Mutating a minibinder against a winged helix-turn-helix regulator

The starting design is an 83-residue helical minibinder set against a winged helix-turn-helix transcriptional regulator from a Candidatus Saccharibacteria bacterium.

Target sequence, possibly one domain of the protein: MTPRLYWQIHQLAFLLEKRADEALKTQVGLGFAQYKVLEAIGRNMLAKQNLVAELLDQTEASVSRQVKILEKKGLIIVGTVMHNRRARELSLTERGEEALRHCEETLDLAQSAVIGGLSYQEQRHFQELFERMLTKARQ

Starting binder: MADLAAQRAGLSPYEAEASAMVSGARKPKGLRTEAEVDIYLAAARALIEIVKESGSPIREDRLAYLRRIERRLLDRREELRRQ

Binder Val22, Leu47, Leu66 and Ile69 gather around Met45 in a target loop, while binder Ser19 and Arg62 hydrogen-bond to that loop's backbone. Around them, binder Arg8, Arg26, Arg62 and Arg68 form salt bridges with target Glu54, Glu104, Glu89 and Glu97, respectively. All structures and binding effects here are computed, not measured.

Each design is made from, and compared with, the best one so far, called the reference. Mutations are in the binder, and target residues are labelled as such.

1. Is binding gained or reduced with p.Val22Trp/p.Arg68His? Prediction: Reduced. Trp22 touches target Met45, as valine does. His68 keeps contact with target Glu94 but loses arginine's salt bridge to target Glu97 and hydrogen bond to the target Leu92 backbone. A shorter, mostly neutral side chain may suit this acidic patch poorly, though neither mutation is isolated.

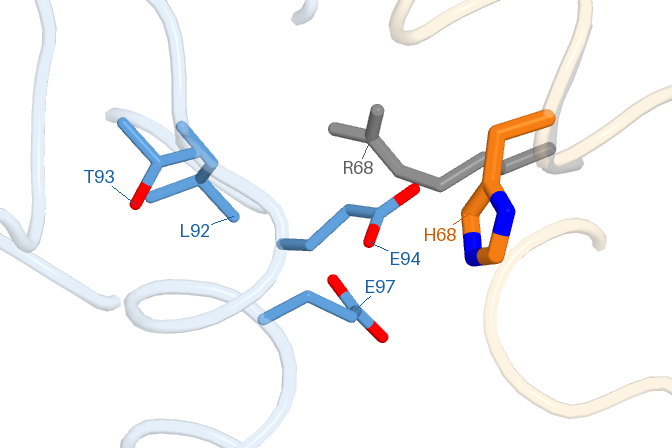
The p.Arg68His site, with the old side chain gray, the new one orange and target Leu92, Glu94 and Glu97 blue. In every panel, a dashed line is a polar contact in that particular model; the text goes by what most predictions agree on, which may be fewer bonds.

2. Does p.Lys27Phe/p.Tyr65Arg give better affinity than the reference has? Prediction: No, about equal affinity, so the reference stays. Phe27 gives up the salt bridge to target Glu104. Arg65 adds one to target Glu97, plus a hydrogen bond to the target Ile41 backbone. Gain and loss may cancel.

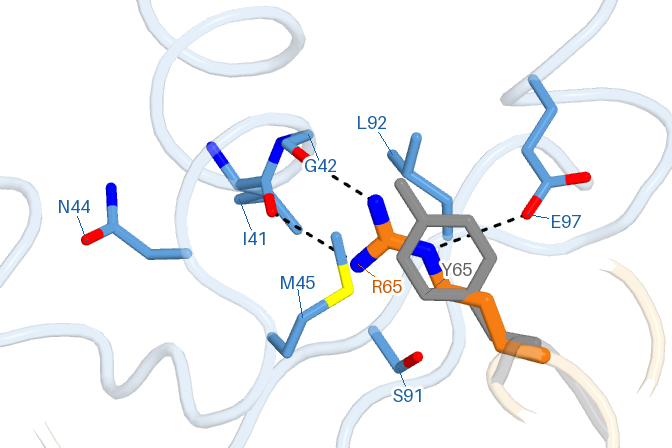
The p.Tyr65Arg site with target Ile41, Gly42, Met45 and Glu97.

3. Does p.Val51Asp/p.Arg62Ile make the binder bind better? Prediction: No, it binds far worse. In the reference, Val51 grazes target Leu46, and Arg62 links the target loop to target Glu89. The variant cannot be placed reliably, so any cost from losing those links or putting charge beside leucine is conjecture.

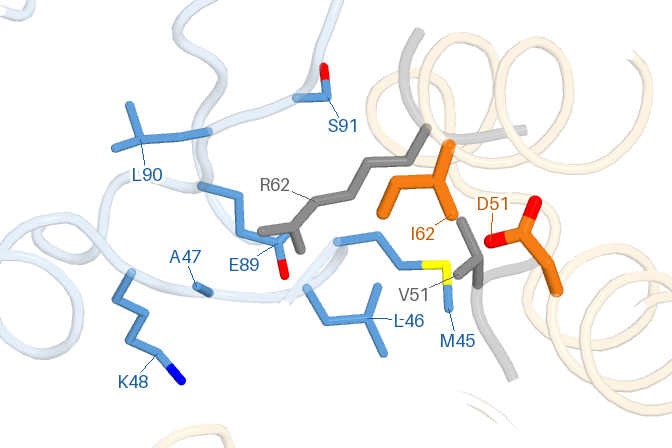
The p.Val51Asp/p.Arg62Ile sites with target Leu46, Ala47 and Glu89.

4. Does the p.Ala9Leu/p.Ser56His variant gain or lose affinity? Prediction: It loses a great deal. Leu9 extends alanine's contact with target Leu51 to target Leu46 and Lys48, and His56 keeps serine's hydrogen bond to target Glu89. Glu15 comes off target Leu46, but the contacts hardly explain so large a drop.

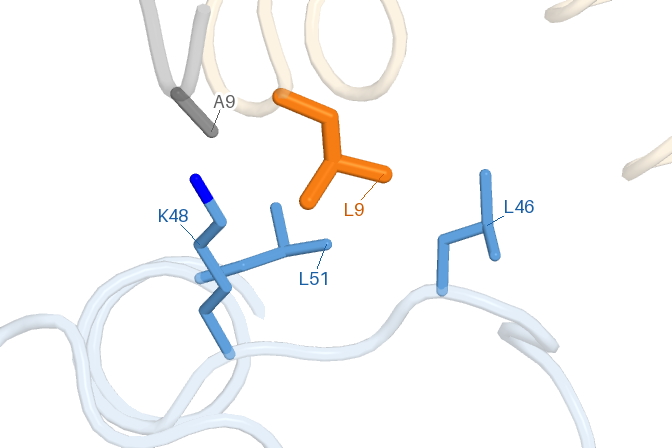
The p.Ala9Leu site with target Leu46, Lys48 and Leu51, the old binder overlaid on the new pose.

5. Does the binder bind better with p.Leu66Tyr/p.Ile69Tyr? Prediction: No, far worse. Both original side chains lie in helix 4, against target Met45. Two bulky rings may crowd that methionine, but there is no dependable model of this complex to check.

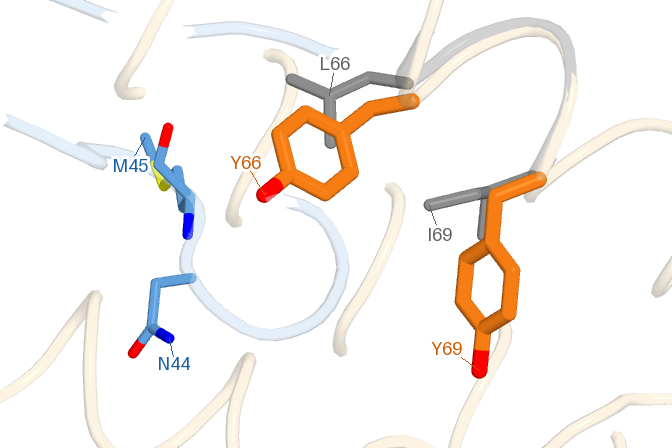
The p.Leu66Tyr/p.Ile69Tyr sites with target Asn44 and Met45.

6. Is binding gained or reduced with p.Arg8Phe/p.Asp61Gln? Prediction: Reduced. In helix 1, Phe8 trades the salt bridge with target Glu54 for packing against that residue and target Leu51. Gln61 stays on target Ile77. Either lost charge could contribute.

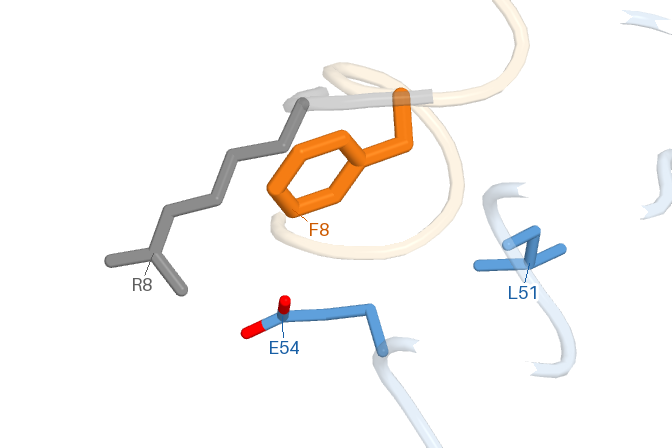
The p.Arg8Phe site with target Leu51 and Glu54.

7. Does p.Asp61Phe/p.Arg62Ala improve on the reference's affinity? Prediction: No, much poorer affinity. Phe61 still meets target Ile77. Ala62 touches target Leu46 but loses the hydrogen bonds to the target Leu46 and Ala47 backbones and the salt bridge to target Glu89. The effects of these helix 4 neighbours cannot be separated.

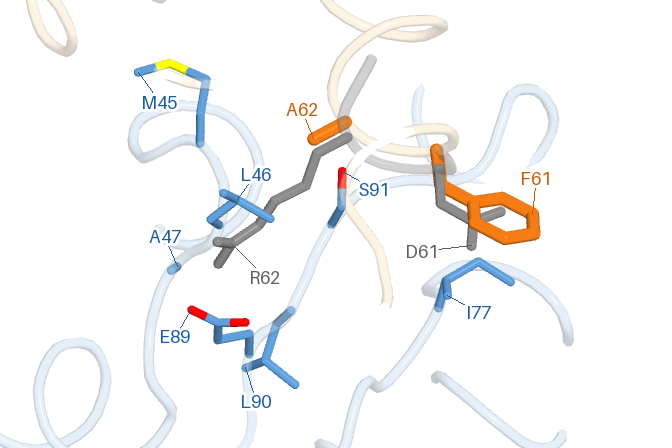
The p.Asp61Phe/p.Arg62Ala sites with target Leu46, Ala47, Ile77 and Glu89.

8. Does p.Arg8Tyr/p.Asp61Leu make binding stronger? Prediction: No, it is much weaker. Tyr8 lies against target Asn50, Leu51 and Glu54, with a hydrogen bond replacing the salt bridge. Leu61 keeps contact with target Ile77. Extra aromatic packing apparently fails to make up for what the original pair provides.

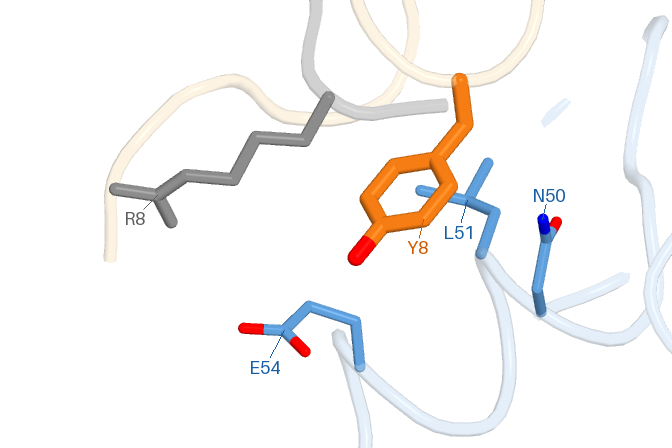
The p.Arg8Tyr site with target Asn50, Leu51 and Glu54, the old binder overlaid on the new pose.

9. Does the p.Ala9Leu/p.Ser19Tyr variant gain or lose affinity? Prediction: Neither; affinity is roughly conserved, and the reference stays. Tyr19 swaps serine's hydrogen bond to the target Met45 backbone for one to target Asn44 and packs along the loop. Leu9 adds contact with target Leu46. Its tolerance here casts suspicion on His56 in design 4, unless Tyr19 compensates.

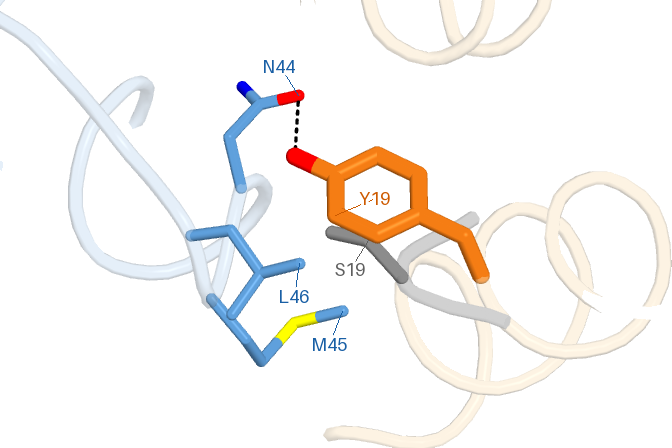
The p.Ser19Tyr site with target Asn44, Met45 and Leu46.

10. Does the binder bind better with p.Ser19Ala/p.Ile69Thr? Prediction: No, worse. Ala19 lacks the hydroxyl that bonds to the target Met45 backbone, and the smaller Thr69 loses contact with that same residue. This pair alone cannot show which loss matters.

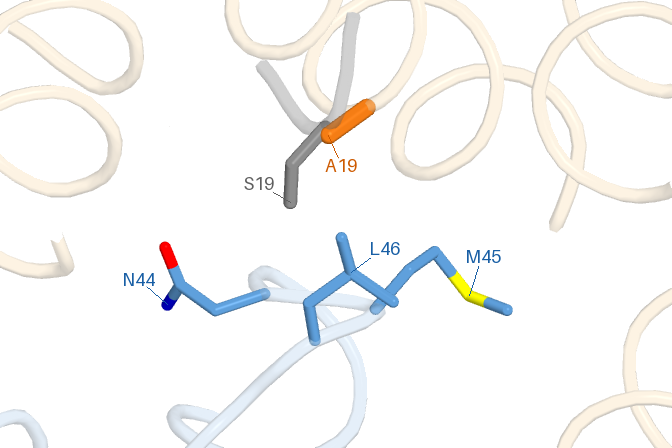
The p.Ser19Ala site with target Asn44, Met45 and Leu46.

11. Is binding gained or reduced with p.Arg26Ser/p.Val51Thr? Prediction: Reduced. From helix 2, Arg26 reaches target Gly42 and Met45 and pairs with target Glu104, whereas serine makes no lasting contact. Position 51 only brushes target Leu46 either way, so losing arginine's reach and charge is the likelier cause.

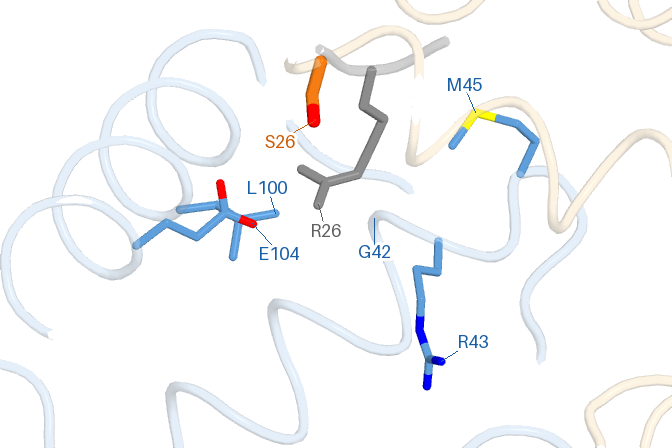
The p.Arg26Ser site with target Gly42, Met45 and Glu104.

12. Does p.Ile58Asn/p.Asp61Glu give better affinity than the reference has? Prediction: No, much poorer affinity. Loop residue Ile58 rests on target strand residues Ile77, Glu89 and Leu90. Asn58 instead hydrogen-bonds to the strands' backbone and target Ser91, while Glu61 remains on target Ile77. Polar bonds, which compete with water, may not repay the lost hydrophobic packing.

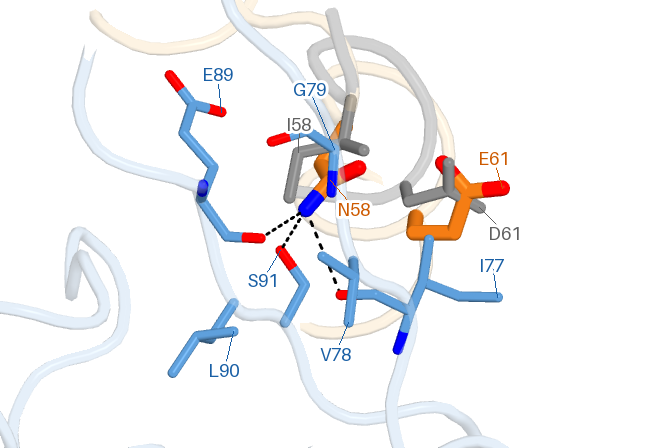
The p.Ile58Asn/p.Asp61Glu sites with target Ile77, Gly79, Glu89, Leu90 and Ser91.

13. Does p.Ala9Glu/p.Arg62Ile make the binder bind better? Prediction: No, it binds far worse. Glu9 loses alanine's contact with target Leu51, and Ile62 touches target Leu46 without any of arginine's polar bonds. Both mutations make the binder more negative, probably a poor match for this glutamate-rich site.

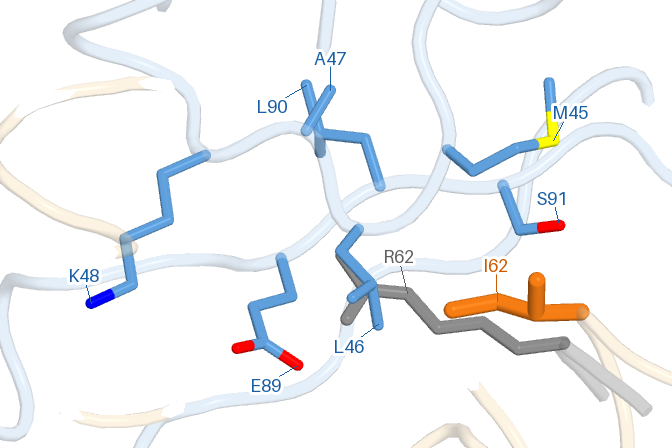
The p.Arg62Ile site with target Leu46, Ala47 and Glu89.

14. Does the p.Ser19Ile/p.Asp61Met variant gain or lose affinity? Prediction: It loses heavily. Ile19 forfeits the hydrogen bond to target Met45 and only skims the loop. Met61 still touches target Ile77. Every design replacing Asp61 fares worse, but always with a second mutation, and that preserved contact offers no explanation.

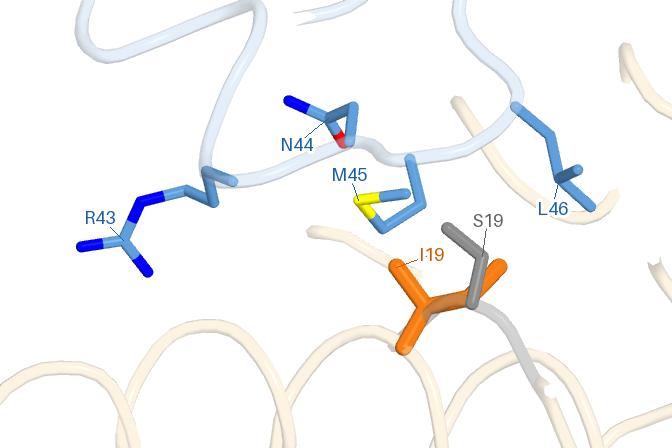
The p.Ser19Ile site with target Arg43, Asn44, Met45 and Leu46.

15. Does the binder bind better with p.Ser23Gly/p.Tyr65Arg? Prediction: Yes, better, and this becomes the reference. Arg65 retains tyrosine's hydrogen bond to the target Gly42 backbone, adds one to target Ile41 and forms a salt bridge with target Glu97. Gly23 largely releases target Arg43, while Ser19 gains hydrogen bonds to the target Met45 and Leu46 backbones. Glycine may let helix 2 settle closer. Since Arg65 brings no net gain in design 2, its partner mutation seems to matter.

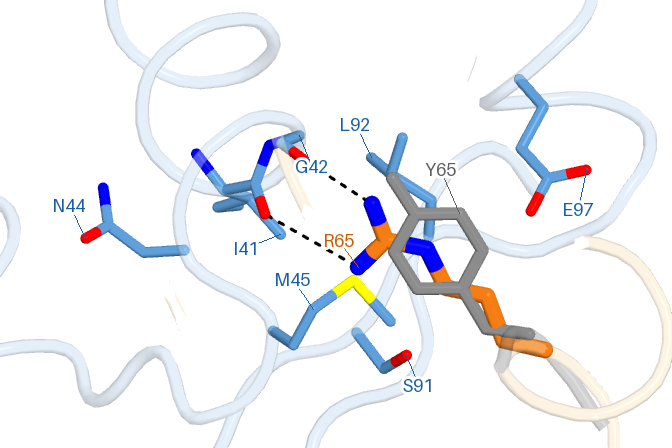
The p.Tyr65Arg site with target Ile41, Gly42, Leu92 and Glu97.

16. Is binding gained or reduced with p.Ala20Gln/p.Ile69Thr? Prediction: Gained, and both mutations join the reference. Gln20 grazes target Arg43, as alanine does, and also target Asn44. Thr69 eases off target Met45, and Arg68 recovers its bond to the target Leu92 backbone, lost in design 15. These contacts do not clearly explain the gain, but tolerance of Thr69 points toward Ala19 as the liability in design 10.

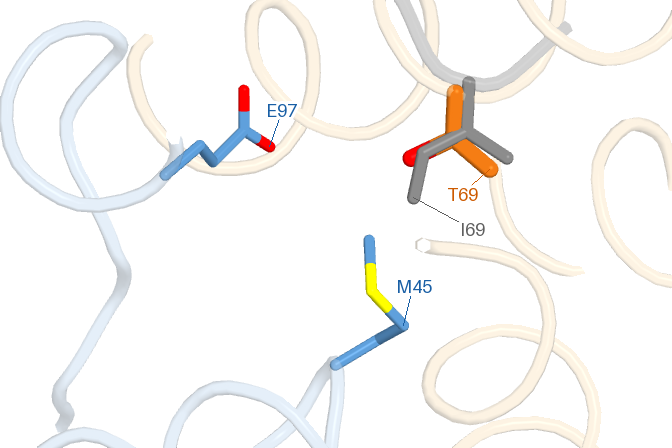
The p.Ile69Thr site with target Met45 and Glu97.

17. Does p.Glu15Asp/p.Arg68Lys improve on the reference's affinity? Prediction: No, poorer affinity. Position 15 makes only glancing contact with target Leu46 either way. Lys68 keeps its charge yet loses the salt bridge to target Glu97 and the bond to target Leu92. Together with design 1, this suggests that arginine's reach and branched tip matter here.

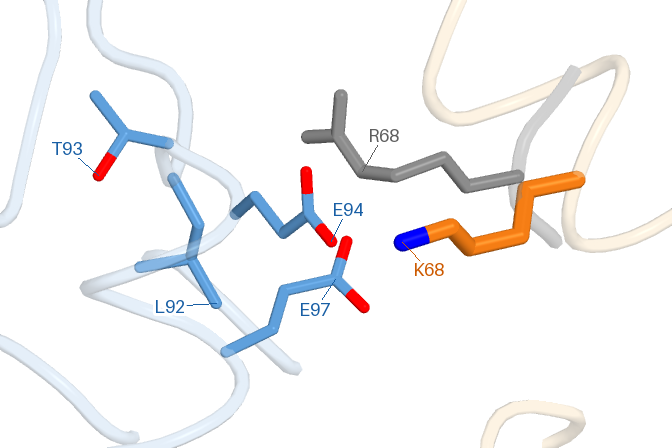
The p.Arg68Lys site with target Leu92, Glu94 and Glu97.

18. Does p.Lys27Phe/p.Arg62Met make binding stronger? Prediction: No, it stays about the same, and neither mutation is kept. Phe27 lies against target Arg101 and Glu104 without lysine's salt bridge. Met62 loses arginine's bonds to target Leu46, Ala47 and Glu89. The contacts do not explain this tolerance, which warns against blaming designs 3, 7 and 13 solely on losing Arg62.

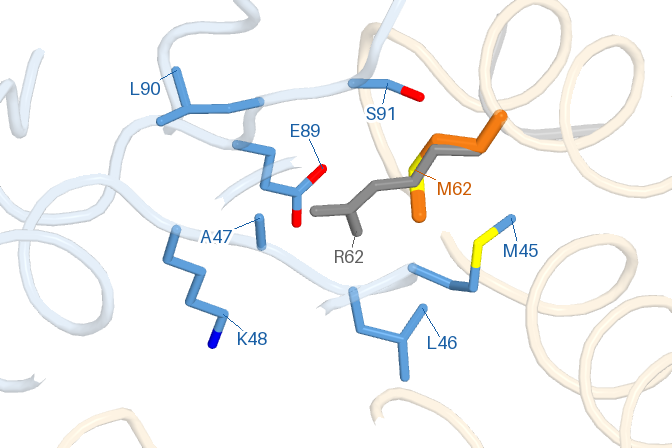
The p.Arg62Met site with target Met45, Leu46, Glu89 and Ser91.

Design 16, carrying p.Ala20Gln/p.Ser23Gly/p.Tyr65Arg/p.Ile69Thr, is the best overall, with a confidently modelled interface and better predicted binding than the start.

Final binder: MADLAAQRAGLSPYEAEASQMVGGARKPKGLRTEAEVDIYLAAARALIEIVKESGSPIREDRLARLRRTERRLLDRREELRRQ

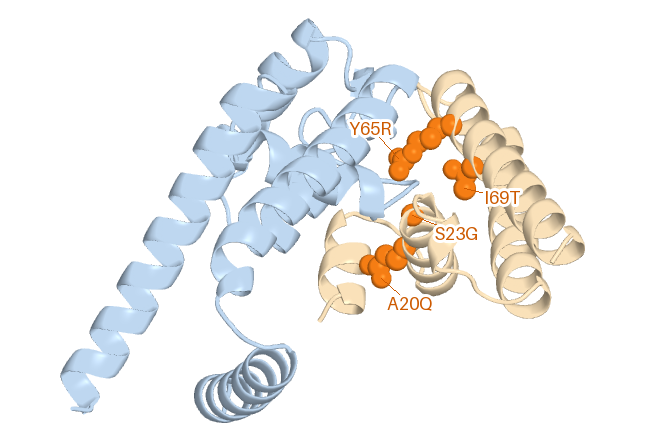
The final complex, with the target pale blue, the binder pale orange and mutated side chains as orange spheres.

The predictions favor a binder that surrounds target Met45 and Leu46 with aliphatic side chains (Val22, Leu47, Leu66) and sets hydrophobic Ile58 on the target strands. They favor a hydrogen-bonding side chain at 19, and glycine at 23 together with arginine at 65. Arginines at 8, 26, 65 and 68 suit the surrounding target glutamates. Arg62 is also well connected, although methionine is tolerated there in one combination, and Gln20 and Thr69 help as a pair.

Because every mutation comes with a partner, the cautions are tentative. The predictions disfavor paired tyrosines at 66 and 69, aromatics at 8, alanine or isoleucine at 19 or 62, shorter side chains at 26 or 68, histidine at 56, asparagine at 58, new acids at 9 or 51, and replacing Asp61.